# Tuning a minibinder against the sheet face of a PaaI family thioesterase

An exposed β-sheet is an awkward surface to bind. Greasy side chains alternate with threonines and charged groups, so a partner can hardly cover one kind without taking water away from the other. That is the problem posed by this site on a bacterial PaaI family thioesterase.

Target sequence: MNTPIKDHPANPFEGEAPGILFGLPMPMARAMKLSGERIGDDRAQIRMGFQPDQANSRGDVHGGAIASLLDCALASACRSHDPTAFGVATIDLTLHYVSAGSGDLIATAHCERRGRSISFARGEVRSEDGTLVALATGTFKLMARSPAQA

Starting 65-residue minibinder: MSRDEVFREIFKEGVRNWMGVEAVAVVLEDPAKAKALTKENMKNYGGITDSSLPDIVDFARIVMG

Modelled complex:
């Protein structure tokens, strides 16, 4: 019987420096306190640590921060089959905001279809207590990375 | 409405935007025509190449079917 590990099978990105997300250089990940938690099998999970700089005028997490979190998560799901081999460009991102977000937020994403050139993904953000904060879909272009850029 | 149905409805709006209404109307019965119509509609998006057309049509058939 296999016992799941917290970082999922061979999370090779455990302990990444700030500004790297699942093996890709991403300075925005540092600014937003993003932590990659799971990647693989067309899925990705990212935690965004709460910080006052992301709050809106009511003290809740700003919708723009939630959008950025979902963009990263959906894009990560799309490259989950070989995370360091691809950069990802966002073509569109559609969000539906459901509830105010507070505290740490967790995004889970799924690549619904990986085409030869573009991919389609979905995802959601929840607070730690399970409250649904937002839903998203997006369209992404995967671009092979040269070894010199790795 | 289930979560999967919600996502499917959101995806449907995306494919309509990419393909145009005429292409979506024929995508299940005439994929080649849908592809040609989609190519014409996508001229307005820039940065999208002909290599994306099969992926868009294939996904549209999944979500519209």

The binder meets the target mainly through helices 1 and 4. Each design mutates the incumbent, the best binder so far, and its mutations carry forward only if it takes that place. All structures and binding outcomes here come from computer predictions, not measurements.

## Design 1: I56→V + F59→R

The I56→V + F59→R variant is predicted to perform worse than the incumbent, here the starting binder. On helix 4, I56 originally rests against target I118, and F59 against target R113 and F120. The variant cannot be placed reliably, so its contacts are unknown. Arginine might be repelled by target R113, but either mutation could be responsible.

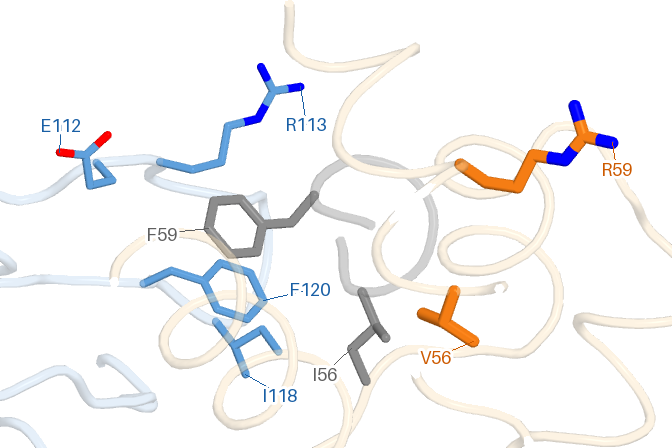
F59→R + I56→V laid onto the earlier pose, with old side chains gray, new ones orange, and target E112, R113, I118 and F120 blue. Throughout, dashed lines are the polar contacts of just the one model drawn; some don't hold up in repeat predictions, and the text doesn't count them.

## Design 2: W18→V + S51→D

Making W18→V + S51→D would probably improve binding greatly, and this becomes the incumbent. On helix 1, valine gives up tryptophan's hydrogen bond to target D92 but still meets target I91 and D92, and adds T139. On helix 4, position 51 grazes target S117 before and after, with aspartate also brushing K141.

Elsewhere, binder F11 gains target F120, while binder E13 meets target T94 and hydrogen-bonds to H96. A smaller residue 18 may let helix 1 settle onto the sheet, though the credit cannot be divided between the mutations.

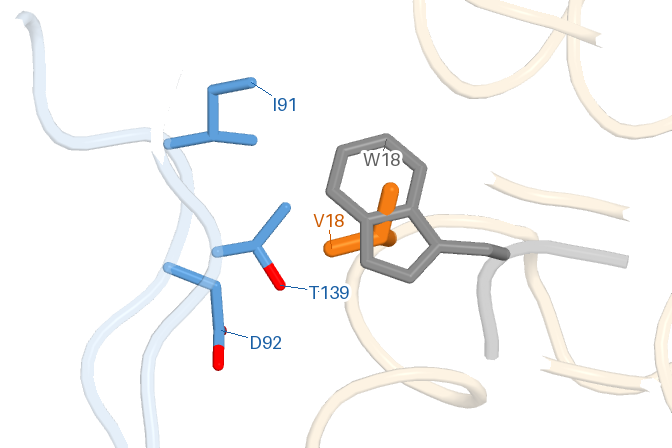
W18→V beside target I91, D92 and T139.

## Design 3: V18→I

With V18→I, predicted binding comes out weaker. Isoleucine keeps target T139 but loses I91 and D92. Binder N17 also loses a hydrogen bond to target D92, and binder E13 leaves target T94, suggesting that even one extra carbon disturbs how the helix sits.

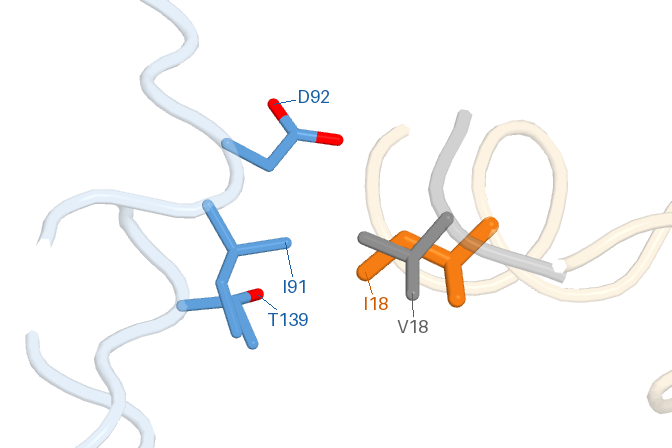
V18→I with target I91, D92 and T139.

## Design 4: D55→V

The D55→V variant performs far worse in the predictions. From helix 4, D55 nestles against target G115, R116 and I118, hydrogen-bonding to the backbone of R116, S117 and I118. Valine cannot make those bonds and lies against target R113 and G115 instead. New contacts form elsewhere, but binder E13 loses target T94 and H96, so the aspartate probably helps position the whole binder.

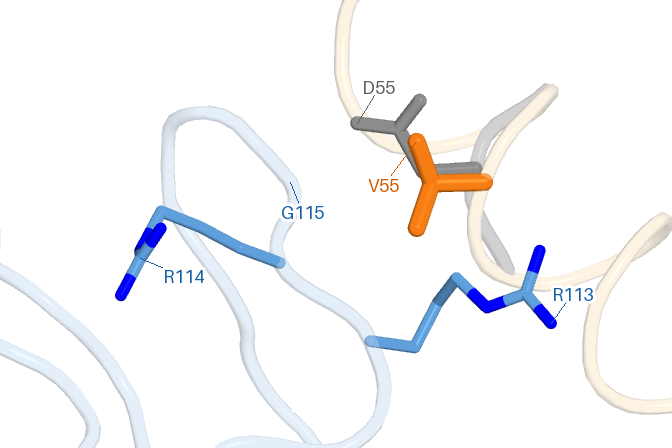
D55→V near target R113, R114 and G115, with the old binder laid onto the new pose.

## Design 5: E13→R

E13→R would probably compromise binding severely. This helix 1 position still touches target T94, but its hydrogen bond to target H96 disappears, as does binder I10's contact with that histidine. Glutamate can accept a hydrogen bond from histidine, whereas arginine's side chain is a donor, which may explain the loss.

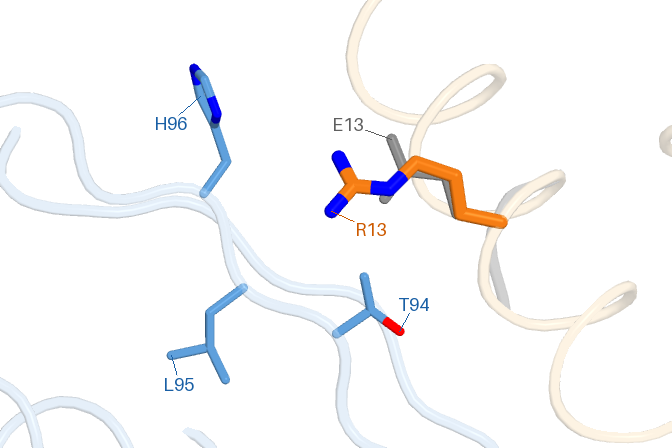
E13→R beside target T94, L95 and H96.

## Design 6: F7→Y + Y45→F

With F7→Y + Y45→F, computed binding is weaker than the incumbent's. On helix 1, Y7 retains phenylalanine's contacts with target R122, G123 and L135 and adds hydrogen bonds to E124 and the G123 backbone. Binder loop residue 45 loosens its contact with target I91. The new bonds may not repay the cost of stripping water from a hydroxyl, or the loop mutation may be to blame.

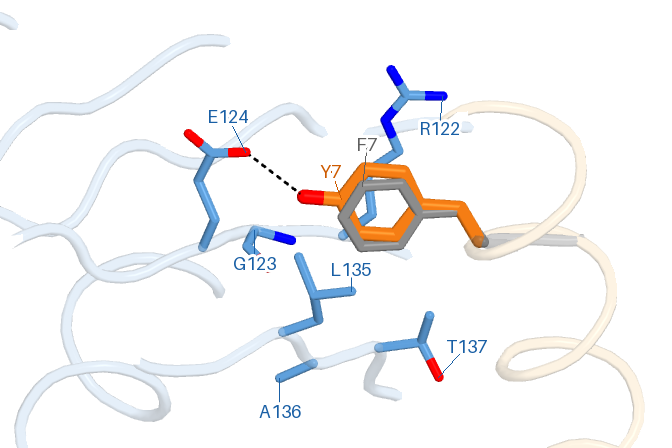
F7→Y among target R122, G123, E124 and L135.

## Design 7: F59→D

Against the target, the F59→D variant is expected to perform far worse. F59 lies against target E112, R113 and F120, while the aspartate variant yields no trustworthy arrangement of the complex. Removing a broad nonpolar surface and putting negative charge near target E112 are both plausible costs.

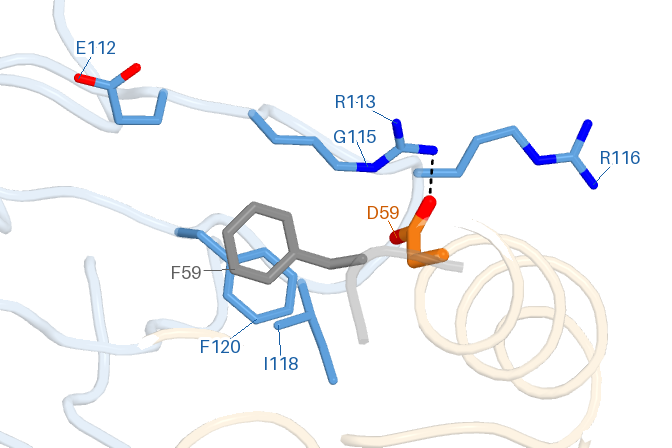
F59→D with target E112, R113, I118 and F120.

## Design 8: D4→S

D4→S would probably leave binding about where it is, so the incumbent stays. Near the start of helix 1, D4 forms a salt bridge with target R122, which serine only skims. That bridge seems to add little, perhaps because water competes well for both charges.

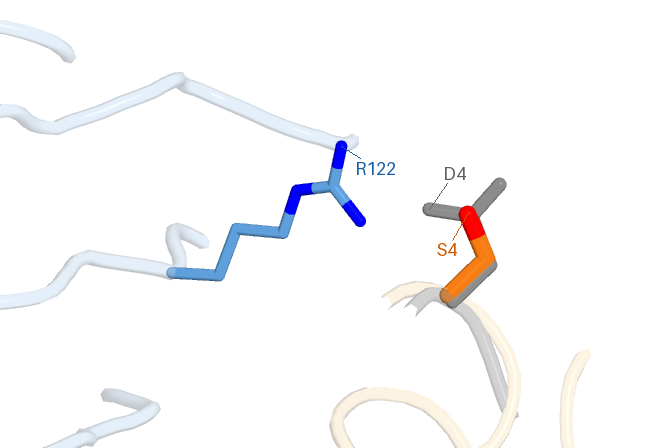
D4→S next to target R122.

## Design 9: F59→Q

With F59→Q, modelled binding comes out weaker. Glutamine keeps target F120 and hydrogen-bonds to R113, but loses E112. Binder V18 also leaves target T139, and binder G47 loses its backbone hydrogen bond to target K141. A polar bond appears to be an incomplete substitute for the ring's packing.

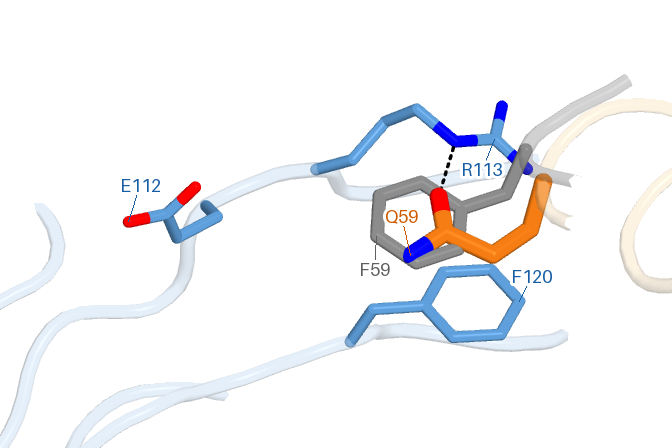
F59→Q beside target E112, R113 and F120.

## Design 10: E13→T

The E13→T variant is predicted to fare far worse than the incumbent. Like arginine, threonine keeps target T94 but lacks the hydrogen bond to target H96. Its hydroxyl can accept such a bond but probably falls short, so the position seems to need reach as well as an acceptor.

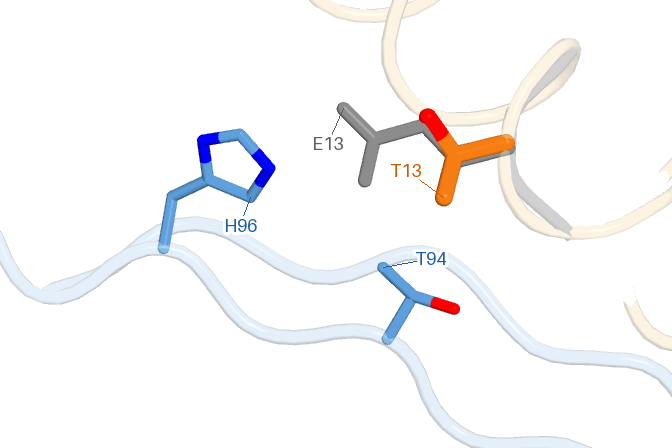
E13→T with target T94 and H96.

## Design 11: V6→Q

V6→Q would probably improve binding, and it joins the incumbent. Both valine and glutamine make only glancing contact with target L135 from helix 1, so the contacts do not explain the gain.

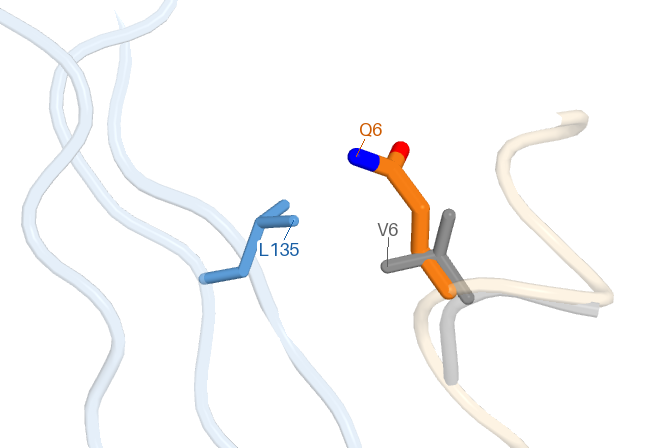
V6→Q near target L135.

## Design 12: I10→H + D51→E

With I10→H + D51→E, predicted binding is far weaker. On helix 1, I10 spans target T94, H96, L135 and T137, with a backbone hydrogen bond to T137. Histidine retains only the packing against target H96 and T137, and binder E13 loses its hold on target T94 and H96. Position 51 merely trades a faint contact with target S117 for one with R116. That makes histidine the likelier cause, though it is not tested alone.

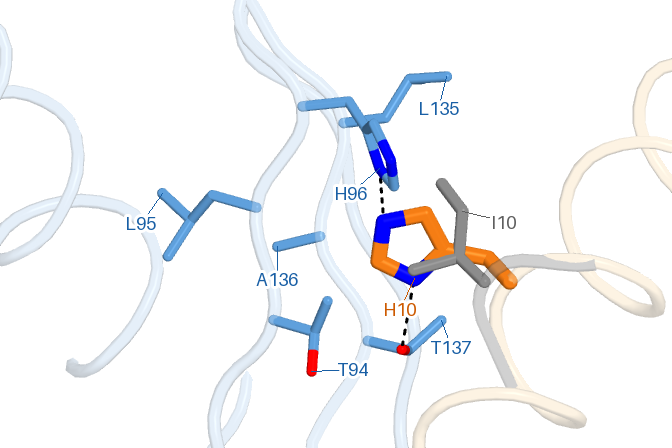
I10→H among target T94, H96, L135 and T137.

## Design 13: F11→Q

The F11→Q variant performs far worse in the models. From helix 1, F11 covers target E112, F120, A121, R122 and T137. Glutamine hydrogen-bonds to target E112 and touches T137 but abandons the rest, and binder I10 loses its backbone bond to target T137. A slender polar chain apparently cannot fill the ring's space.

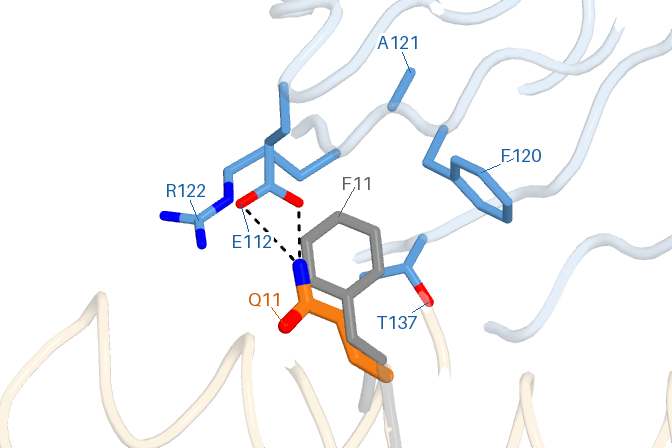
F11→Q with target E112, F120, A121, R122 and T137.

## Design 14: V15→L

V15→L is expected to improve binding and is carried forward. Valine at this helix 1 position has no consistent target contact, while leucine just reaches target F120. It may extend the nonpolar patch around that ring, although so light a touch is thin evidence.

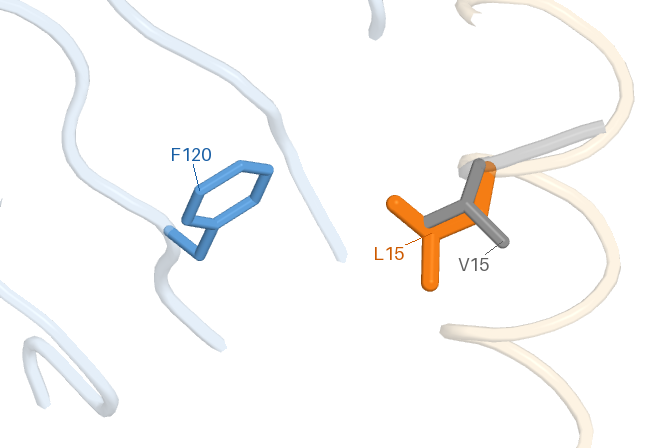
V15→L near target F120.

## Design 15: D58→N + F59→Y

With D58→N + F59→Y, computed binding comes out weaker. On helix 4, position 58 loses its slight contact with target R113. Y59 keeps target R113 and F120 but loses E112, and binder I56 parts from target F120. The added hydroxyl may shift the ring, but its effect cannot be separated from that of removing the neighbouring charge.

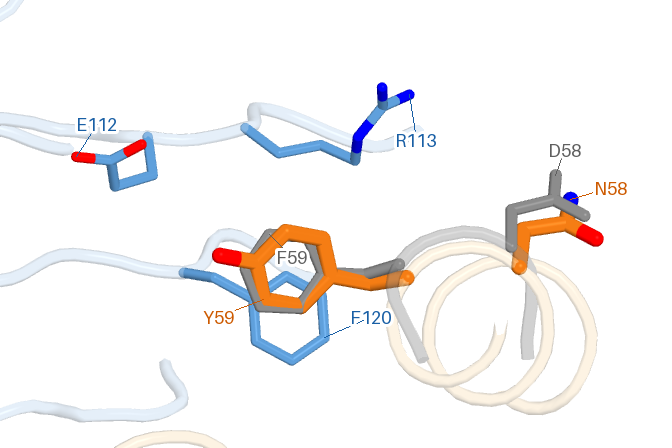
F59→Y + D58→N beside target E112, R113 and F120.

## Design 16: F11→T

The F11→T variant is predicted to perform far worse. Of phenylalanine's broad footprint, only a marginal contact with target T137 remains. Together with the glutamine result, this suggests a need for a large hydrophobic side chain.

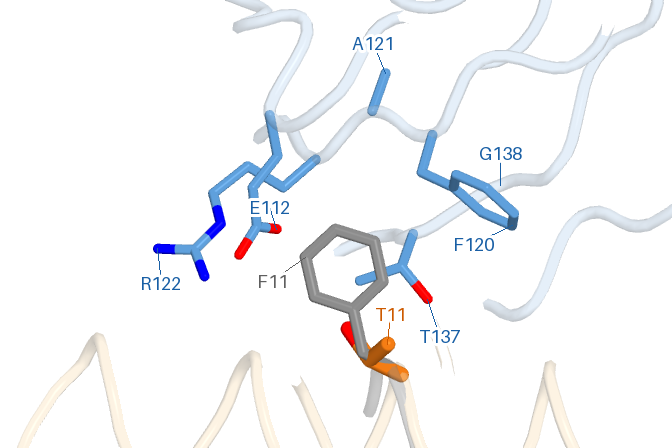
F11→T among target E112, F120, R122 and T137.

## Design 17: G14→S + D55→L

Making G14→S + D55→L would probably weaken binding greatly. On helix 1, G14 skims target D92 and T94, whereas serine hydrogen-bonds to both and to T137. Leucine forfeits aspartate's bonds to the target backbone and moves against target R113 and F120, while binder F11 loses target F120. The result echoes D55→V, pointing to the missing carboxylate, though serine may contribute.

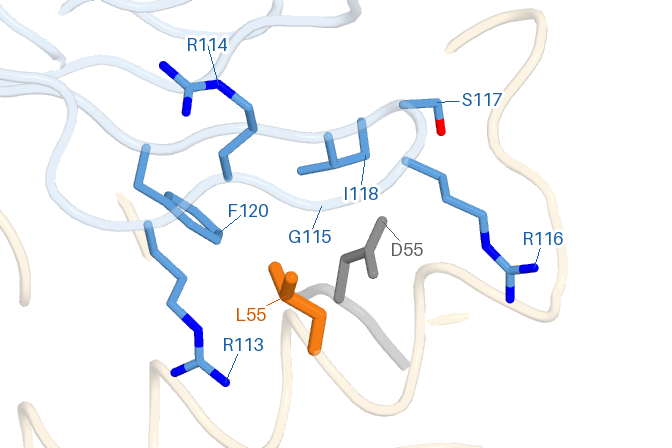
D55→L with target R113, R116, S117, I118 and F120.

## Design 18: I10→V

With I10→V, modelled binding is weaker than the incumbent's. Valine preserves the contacts with target T94, H96 and T137, including the backbone hydrogen bond, but no longer reaches L135. Isoleucine's extra carbon probably earns its place by closing that gap.

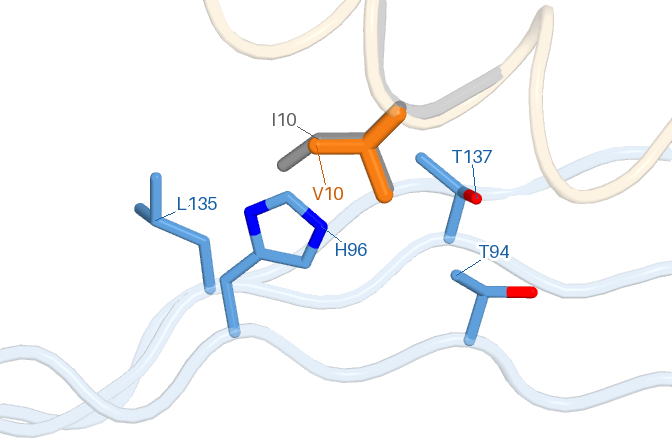
I10→V beside target T94, H96, L135 and T137.

## Design 19: Y45→F + G47→K

The Y45→F + G47→K variant is predicted to perform on par with the incumbent, which stays. Both positions lie in a binder loop. Either ring at 45 only grazes target I91, and K47 keeps glycine's backbone hydrogen bond to target K141 while adding contact with A89. A bond made by the backbone can evidently survive this change of side chain.

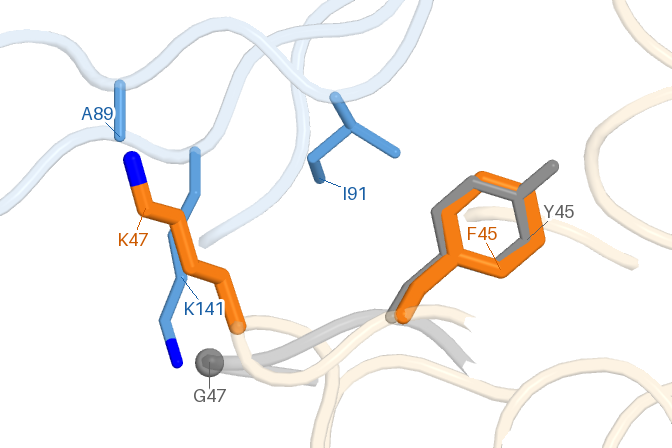
G47→K + Y45→F near target A89, I91 and K141.

## The final design

The best of the series is design 14, which carries V6→Q + V15→L + W18→V + S51→D. It is predicted to bind far better than the start, with a confidently modelled interface.

Final sequence: MSRDEQFREIFKEGLRNVMGVEAVAVVLEDPAKAKALTKENMKNYGGITDDSLPDIVDFARIVMG

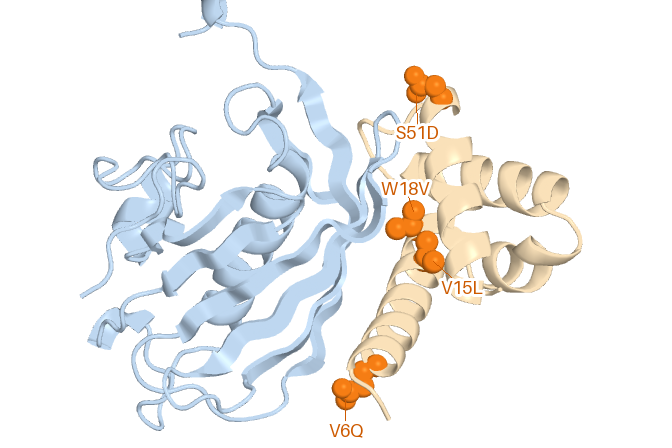
The whole final complex, with the target pale blue, the binder pale orange and side chains that differ from the start as orange spheres.

## What this target wants

The predictions favor a hydrophobic core held in place by well-aimed carboxylates. Binder F11 and F59 supply phenyl rings around target F120, and binder I10 has the length to reach target L135. Binder D55 grips the backbone of target R116 through I118, while binder E13 reaches target H96. Every design that replaces either acid falls far behind.

Around that core, the models prefer compact valine at binder position 18, leucine at 15 and glutamine at 6, and give no reason to replace F7. Binder positions 4, 45 and 47 look more forgiving.

The predictions argue against polar or charged replacements for the core rings, a shorter residue at 10 and extra bulk at 18. They also caution against chasing hydrogen bonds: on this surface, designs that gain new ones while losing core packing or the aspartate anchor are still expected to bind more weakly.